# Varying a minibinder against a Streptomyces anti-anti-sigma factor

The target is an anti-anti-sigma regulatory factor from Streptomyces.

Target sequence: MTAEPQSAQPGMVITAVDARHAEVTLTGHLSTRVLCDLEEWFDDLRLQRADHWVVDMRGVTRIELACAYALLRAVTAHSGTASICGGRRPVLRTLRRVGLDKAAVIVE

The starting minibinder, 89 residues long: MSEKLKEALELARKIAEKVEDDRVRKLAERAIKTGNTGDLIGIAARVDVKHKDVAKSEDFKEFLKVLLEVVKDDSEAYKKIKEVLEAVQ

A model of the two together, with the target as the first chain:
Amino acid sequence: MTAEPQSAQPGMVITAVDARHAEVTLTGHLSTRVLCDLEEWFDDLRLQRADHWVVDMRGVTRIELACAYALLRAVTAHSGTASICGGRRPVLRTLRRVGLDKAAVIVE
Amino acid sequence: MSEKLKEALELARKIAEKVEDDRVRKLAERAIKTGNTGDLIGIAARVDVKHKDVAKSEDFKEFLKVLLEVVKDDSEAYKKIKEVLEAVQ
Repeated sequence: MTAEPQSAQPGMVITAVDARHAEVTLTGHLSTRVLCDLEEWFDDLRLQRADHWVVDMRGVTRIELACAYALLRAVTAHSGTASICGGRRPVLRTLRRVGLDKAAVIVE
Repeated sequence: MSEKLKEALELARKIAEKVEDDRVRKLAERAIKTGNTGDLIGIAARVDVKHKDVAKSEDFKEFLKVLLEVVKDDSEAYKKIKEVLEAVQ
């Protein structure tokens, strides 16, 4: 039996947007293979216009180092603020290791 | 700032000039301004994934070798850069 989890498809969905807030949900294994996509996901104008991002990472199963740095770069380039919520323990550890906890509020 | 980090930053500038990719150029500019090794890791990963012709270049191989020394005390970063270097042999 060699089946791998099929529900871990990487992705981003903007789940709510208003004049001040954008909520986004990240899912799957955020590996180097999706690094370029991840970098482009945060170029969305709806995100760039919002004062605050809520990034829901409950669906993220793993995040590789390059992708964690890309998320950090997106958060620090944003002129507003960001919160990270719902991450699994190994994911949160990687985010803290790249310093994301100094640039965003991490809610457990 | 370490001498190896300065070497890596100089090589990142050369890589950014070879690659027609605005994001690589911005990563290199930010890395040079701040000394942030995460931006250098980002350049390595993005070039490996998206710019296979540049990834095979001698400048990129030298960039990876210098970057390995910069991150040698960070076992996860070291492992990732070593994997990229072995793939672009």

The target's site combines nonpolar and aromatic residues (Leu35, Cys36, Leu65, Ala66, Tyr69, Ala70) with acidic ones (Glu39, Glu40, Asp43, Glu64) and basic ones such as Arg73 and Arg97.

All structures and binding outcomes here are computed, and none comes from an experiment. Each design adds a mutation to the baseline, the best design so far, and replaces it only if predicted to bind better.

## R23K

Binder Arg23, on helix 2, lies against target Glu39 and forms a salt bridge with Asp43. Does R23K leave binding intact? No, it is predicted to impair binding, and the binder cannot be placed reliably. Lysine keeps the charge, so arginine's reach or its broad guanidinium group probably matters.

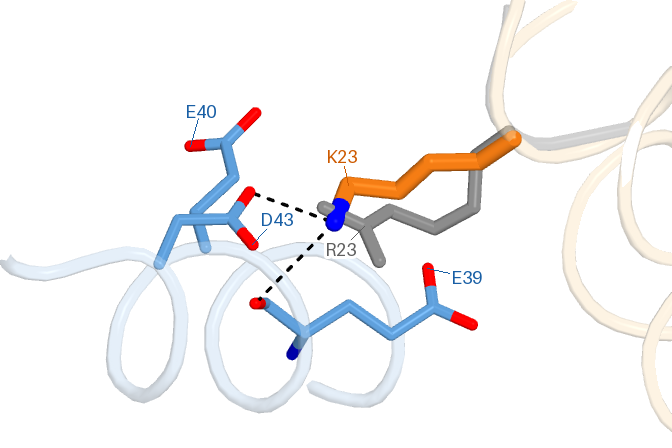
R23K near target Glu39, Glu40 and Asp43, with the old side chain gray, the new one orange and target residues blue. These views use one predicted model apiece and draw its polar contacts as dashes; the text follows the consensus of the predictions, so the two can differ.

## A45I

Binder Ala45, on helix 3, grazes target Thr32, Leu35 and Ala66. What happens when the binder carries A45I? Predicted binding deteriorates sharply. No dependable complex emerges, perhaps because a branched side chain needs more room than this spot offers.

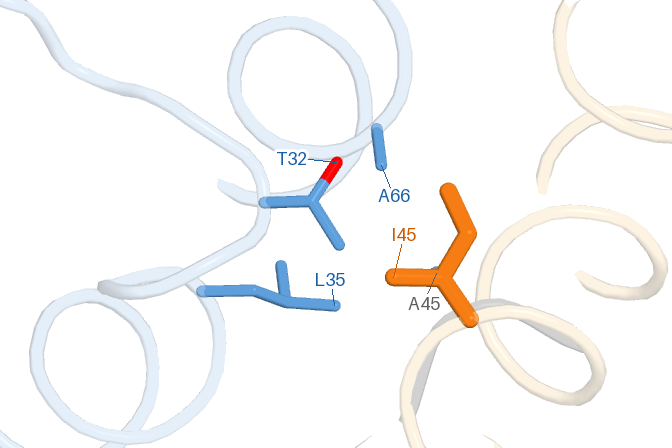
A45I laid onto the baseline pose, beside target Thr32, Leu35 and Ala66.

## I41T

Binder Ile41, on helix 3, rests against target Tyr69. Is the I41T version a better binder than the baseline? No, it is predicted to be much poorer, and its placement is uncertain. The smaller, polar threonine probably covers the aromatic ring less well.

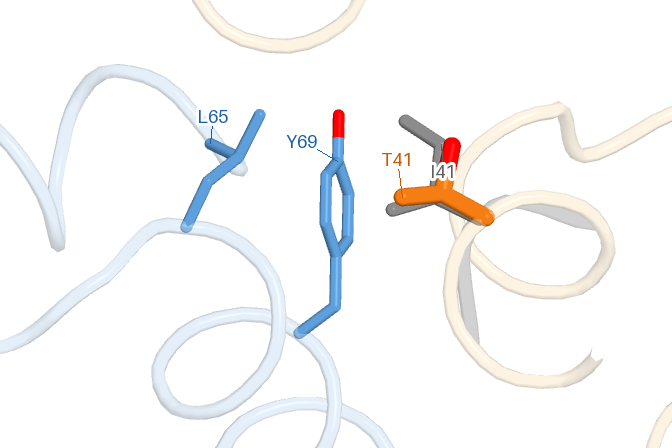
I41T laid onto the baseline pose, beside target Leu65 and Tyr69.

## G42A

Binder Gly42, on helix 3, has only faint contact with target Leu35 and Arg73. Is G42A worth making? Probably not, since binding is predicted to fall steeply. With no trustworthy pose, the contacts cannot explain why one methyl group costs so much.

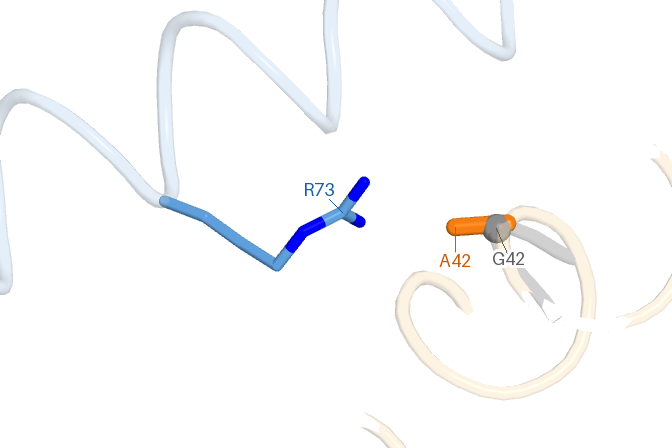
G42A laid onto the baseline pose, beside target Arg73.

## K80E

Binder Lys80, on helix 6, forms a salt bridge with target Glu64. Would K80E bind less well than the baseline? No, it is predicted to bind far better, and it becomes the baseline.

Glu80 nestles against target Glu64 and Leu65 and hydrogen-bonds to the backbone of Leu65 and Ala66, while binder Ile41 gains contact with Ala66. Backbone NH groups at the start of a helix welcome acceptors, which may outweigh the repulsion from Glu64.

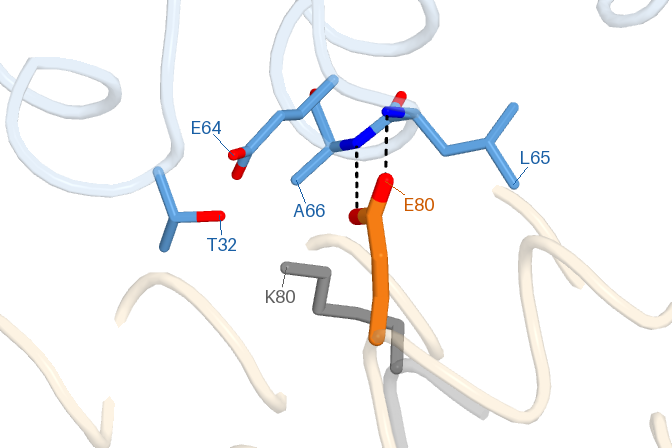
K80E with target Thr32, Glu64, Leu65 and Ala66.

## D48M

Binder Asp48, on helix 3, has no consistent contact with the target. With D48M, is binding tightened or loosened? Tightened, according to the prediction, so Met48 joins the baseline. It only brushes target Thr32, which explains little, though shedding a charge at the interface's edge may help.

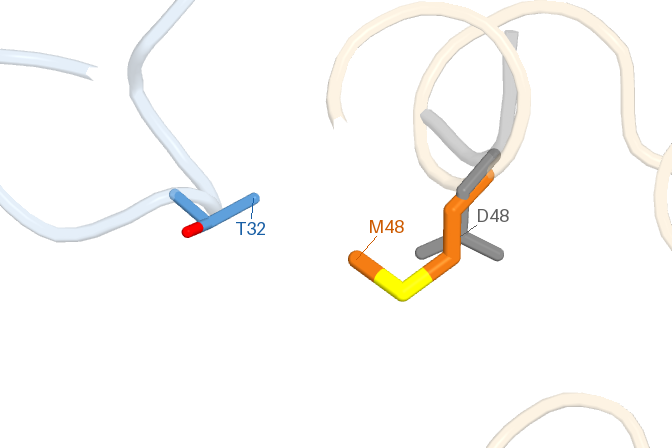
D48M with target Thr32.

## R46L

Binder Arg46, on helix 3, leans on target Cys36 and forms a salt bridge with Glu39. Does R46L leave binding intact? No, predicted binding is badly impaired, and no reliable pose remains. Leucine cannot pair with the glutamate, a likely cause.

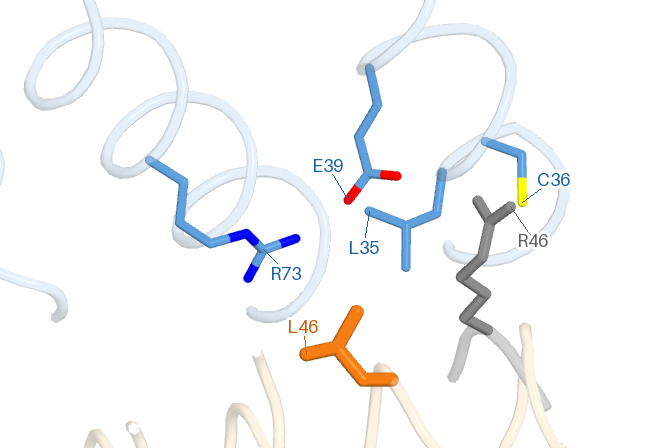
R46L with target Leu35, Cys36, Glu39 and Arg73.

## G42I

Binder Gly42 still only skims target Leu35 and Arg73. What happens to binding with G42I? It is predicted to improve, and Ile42 enters the baseline.

Isoleucine settles against target Tyr69 and Ala70, and this nonpolar contact plausibly helps. Target Arg73 loses contact with binder Leu27, gains a hydrogen bond with binder Asn36 and sits near the like charge of binder Arg30. Alanine may be too short to make the same contacts, but its baseline lacks Glu80 and Met48, so the comparison is imperfect.

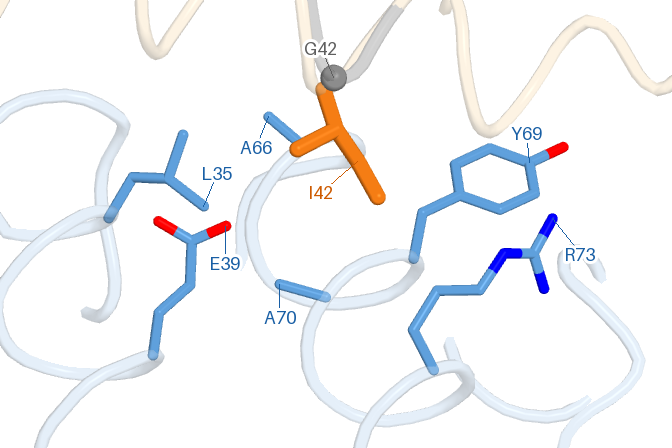
G42I with target residues including Tyr69, Ala70 and Arg73.

## R23F

Binder Arg23 retains its contact with target Glu39 and its salt bridge to Asp43. Does R23F make a better binder than the baseline? No, a far poorer one is predicted, with no well-defined placement. Phenylalanine offers these acids neither charge nor hydrogen bonds. Together with R23K, this suggests a specific preference for arginine.

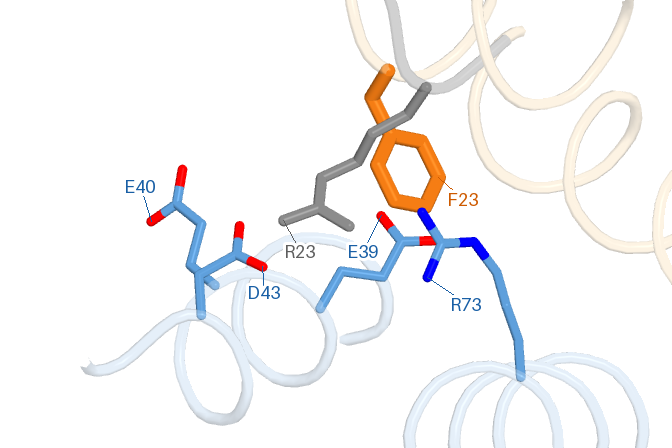
R23F with target Glu39, Glu40, Asp43 and Arg73.

## D39Y

Binder Asp39, on helix 3, forms a salt bridge with target Arg73. Is D39Y worthwhile? Probably not, as a large drop in binding is predicted. Tyrosine lies against Arg73, but binder Arg30 no longer rests on that arginine and binder Asn36 loses its hydrogen bond to it. The charge pair seems to organize this cluster.

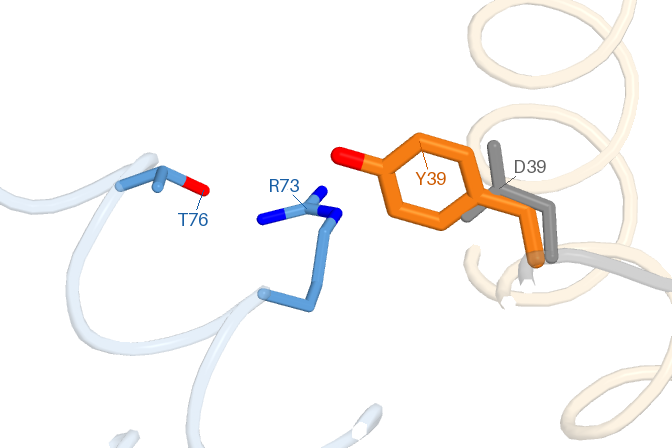
D39Y with target Arg73 and Thr76.

## A45F

Binder Ala45 sits lightly against target Thr32, Leu35 and Ala66. Would A45F bind less well than the baseline? Yes, far less well in the prediction.

The ring contacts target Thr32 and Ala66, but binder Ile41 loses Ala66, and binder Asn36 and Asp39 lose their bonds to target Arg73 as helix 2 gains contacts. As with isoleucine, extra bulk probably pushes the binder out of position.

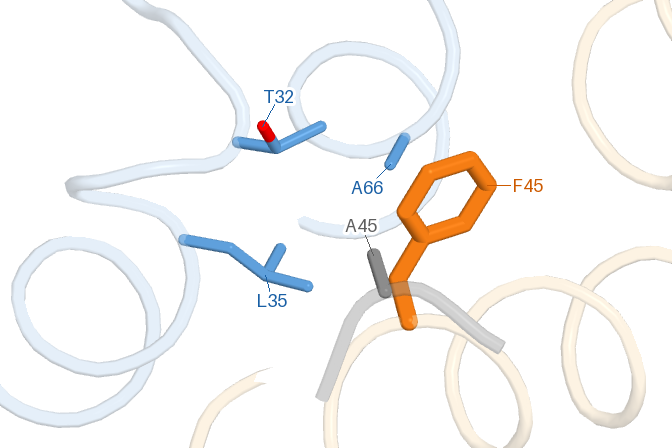
A45F with target Thr32, Leu35 and Ala66.

## I42M

Binder Ile42 rests on target Tyr69 and Ala70. Does I42M tighten or loosen binding? Seemingly neither, by the prediction, so Ile42 stays. Methionine keeps those contacts and reaches target Arg73, while binder Val49 loses target Thr32. Either sizeable nonpolar side chain appears to serve.

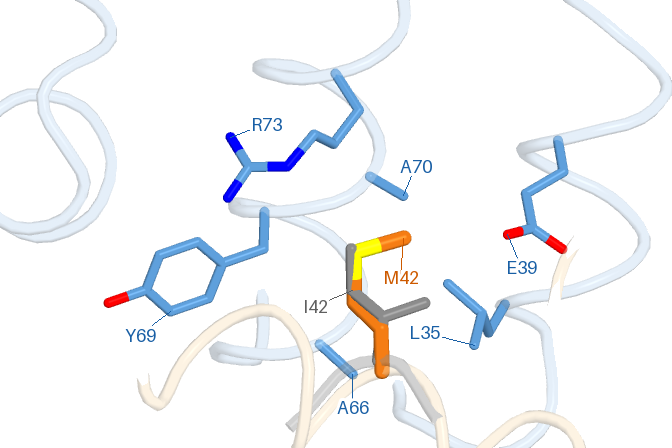
I42M with target residues including Tyr69, Ala70 and Arg73.

## E76P

Binder Glu76, on helix 6, lies against target Leu65 and Arg97 and forms a salt bridge with the latter. Does E76P leave binding intact? No, a severe loss is predicted.

Proline touches both residues but forms no salt bridge, and distant contacts shift, including those around target Arg73. Lacking a backbone NH, proline may also distort the helix.

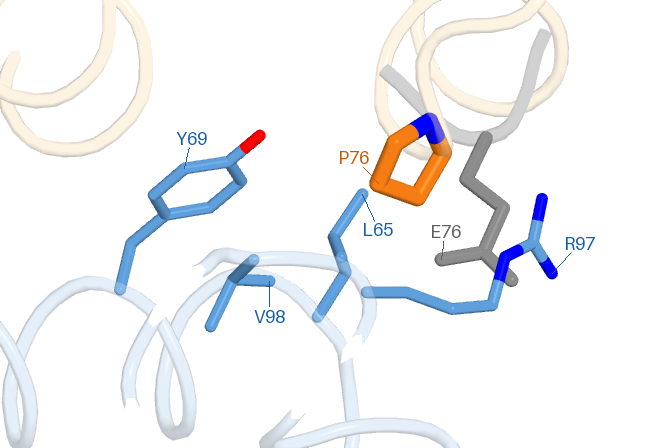
E76P, with the old binder laid onto the new pose, beside target Leu65, Tyr69, Arg97 and Val98.

## E80Q

Binder Glu80 hydrogen-bonds to the backbone of target Leu65 and Ala66, close to Glu64. What happens to binding with E80Q? It is expected to stay level, and the baseline keeps Glu80. Glutamine bonds to target Thr32 and the Ala66 backbone, suggesting that accepting a backbone hydrogen bond matters more than negative charge.

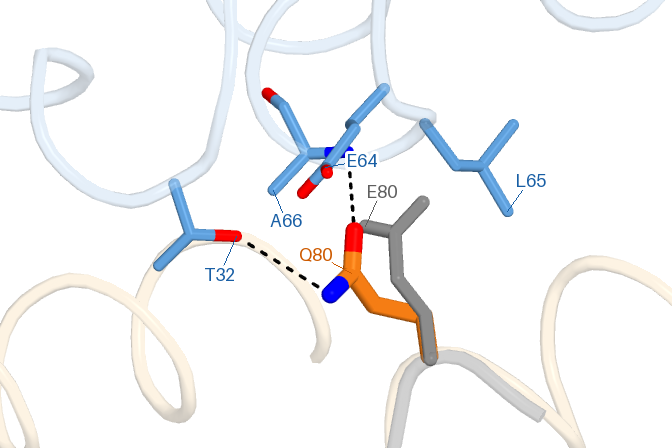
E80Q with target Thr32, Glu64, Leu65 and Ala66.

## R46H

Binder Arg46 covers target Cys36 and pairs with Glu39. Is the R46H version better than the baseline? No, its computed binding is much poorer.

Histidine keeps the Cys36 contact but makes only a hydrogen bond to Glu39, and binder Glu80 loses its bonds to the target backbone. Like R46L, this points to a need for a long, positive side chain.

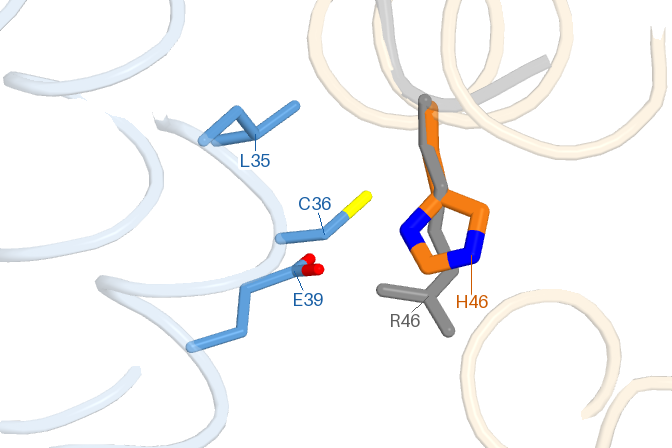
R46H with target Leu35, Cys36 and Glu39.

## E76Y

Binder Glu76 contacts target Leu65 and pairs with Arg97. Is E76Y worth making? Probably not, because binding is predicted to fall. Tyrosine rests on Arg97 without the salt bridge or the Leu65 contact, and binder Glu80 eases off target Glu64. Both tyrosine and proline remove the charge, a likely shared cost.

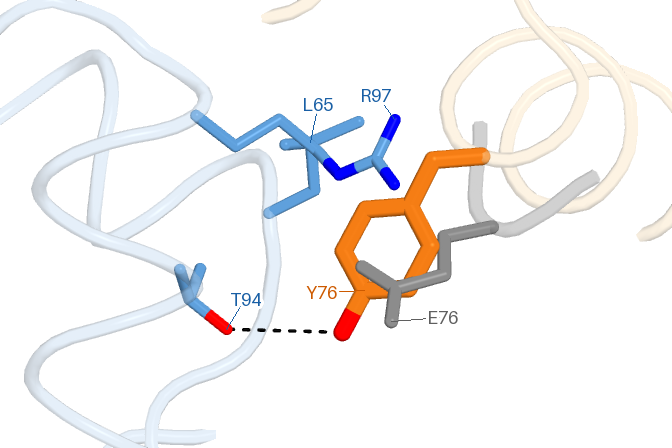
E76Y with target Leu65, Thr94 and Arg97.

## E80K

Binder Glu80 holds the backbone of target Leu65 and Ala66 despite the nearby Glu64. Would E80K, which restores the starting residue, bind less well than the baseline? Yes, weaker binding is predicted. Lysine regains the Glu64 salt bridge and bonds to target Thr32, but these apparently cannot replace the backbone hydrogen bonds.

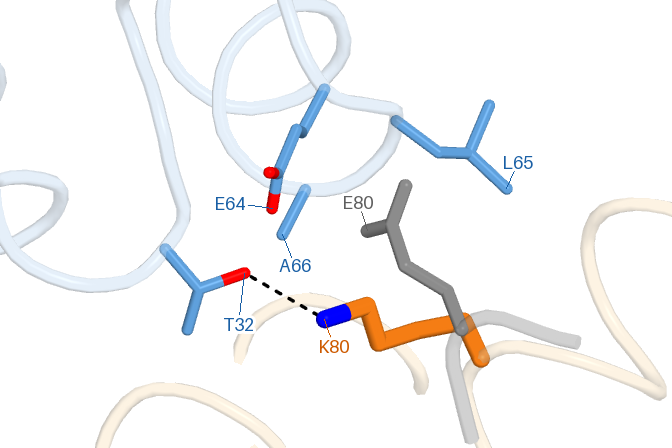
E80K with target Thr32, Glu64, Leu65 and Ala66.

## G38W

Binder Gly38, on helix 3, makes glancing contact with target Tyr69 and Arg73. With G38W, is binding tightened or loosened? Greatly loosened, as modelled.

Tryptophan reaches target Leu65, Tyr69 and Val98, yet binder Asn36 and Asp39 lose their bonds to target Arg73, and binder Val49 loses target Thr32. The large ring probably wins its contacts by displacing helix 3.

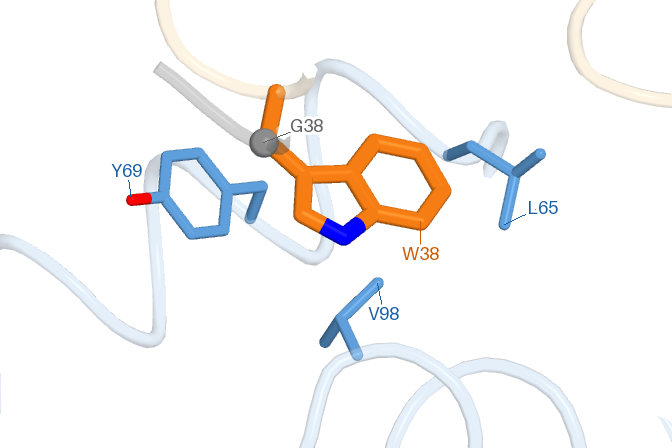
G38W with target Leu65, Tyr69 and Val98.

## K80E+D48M+G42I

The best design overall carries K80E+D48M+G42I. It is predicted to bind far better than the start, through a confidently modelled interface.

Its sequence: MSEKLKEALELARKIAEKVEDDRVRKLAERAIKTGNTGDLIIIAARVMVKHKDVAKSEDFKEFLKVLLEVVKDDSEAYKEIKEVLEAVQ

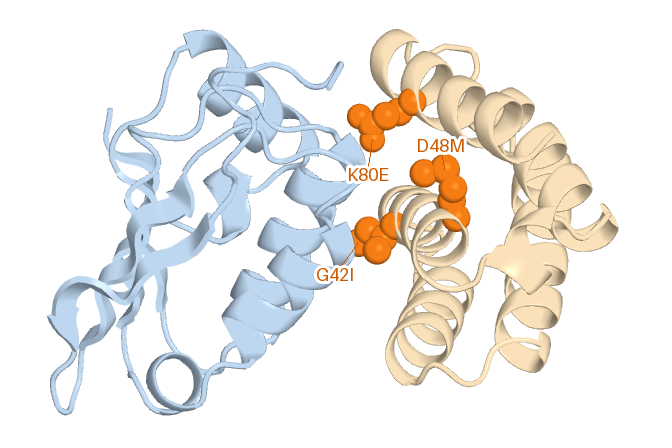
The final complex, with the target pale blue, the binder pale orange and side chains that differ from the start as orange spheres.

## What this target wants from a binder

The predictions favor a nonpolar center on binder helix 3, with Ile41 against target Ala66 and Tyr69, and isoleucine or methionine at position 42 against target Tyr69 and Ala70. Binder Gly38 and Ala45 fare best left small, and methionine is preferred to aspartate at position 48.

Around that center they favor salt bridges from binder Arg23, Arg46, Asp39 and Glu76 to target Asp43, Glu39, Arg73 and Arg97, respectively. At binder position 80 they favor glutamate or glutamine, which can accept hydrogen bonds from the target backbone around Ala66.

They weigh against bulk at binder positions 38 and 45, threonine at 41, alanine at 42, proline at 76 and lysine at 80. They also disfavor every tested replacement of those salt-bridging residues, even lysine for Arg23.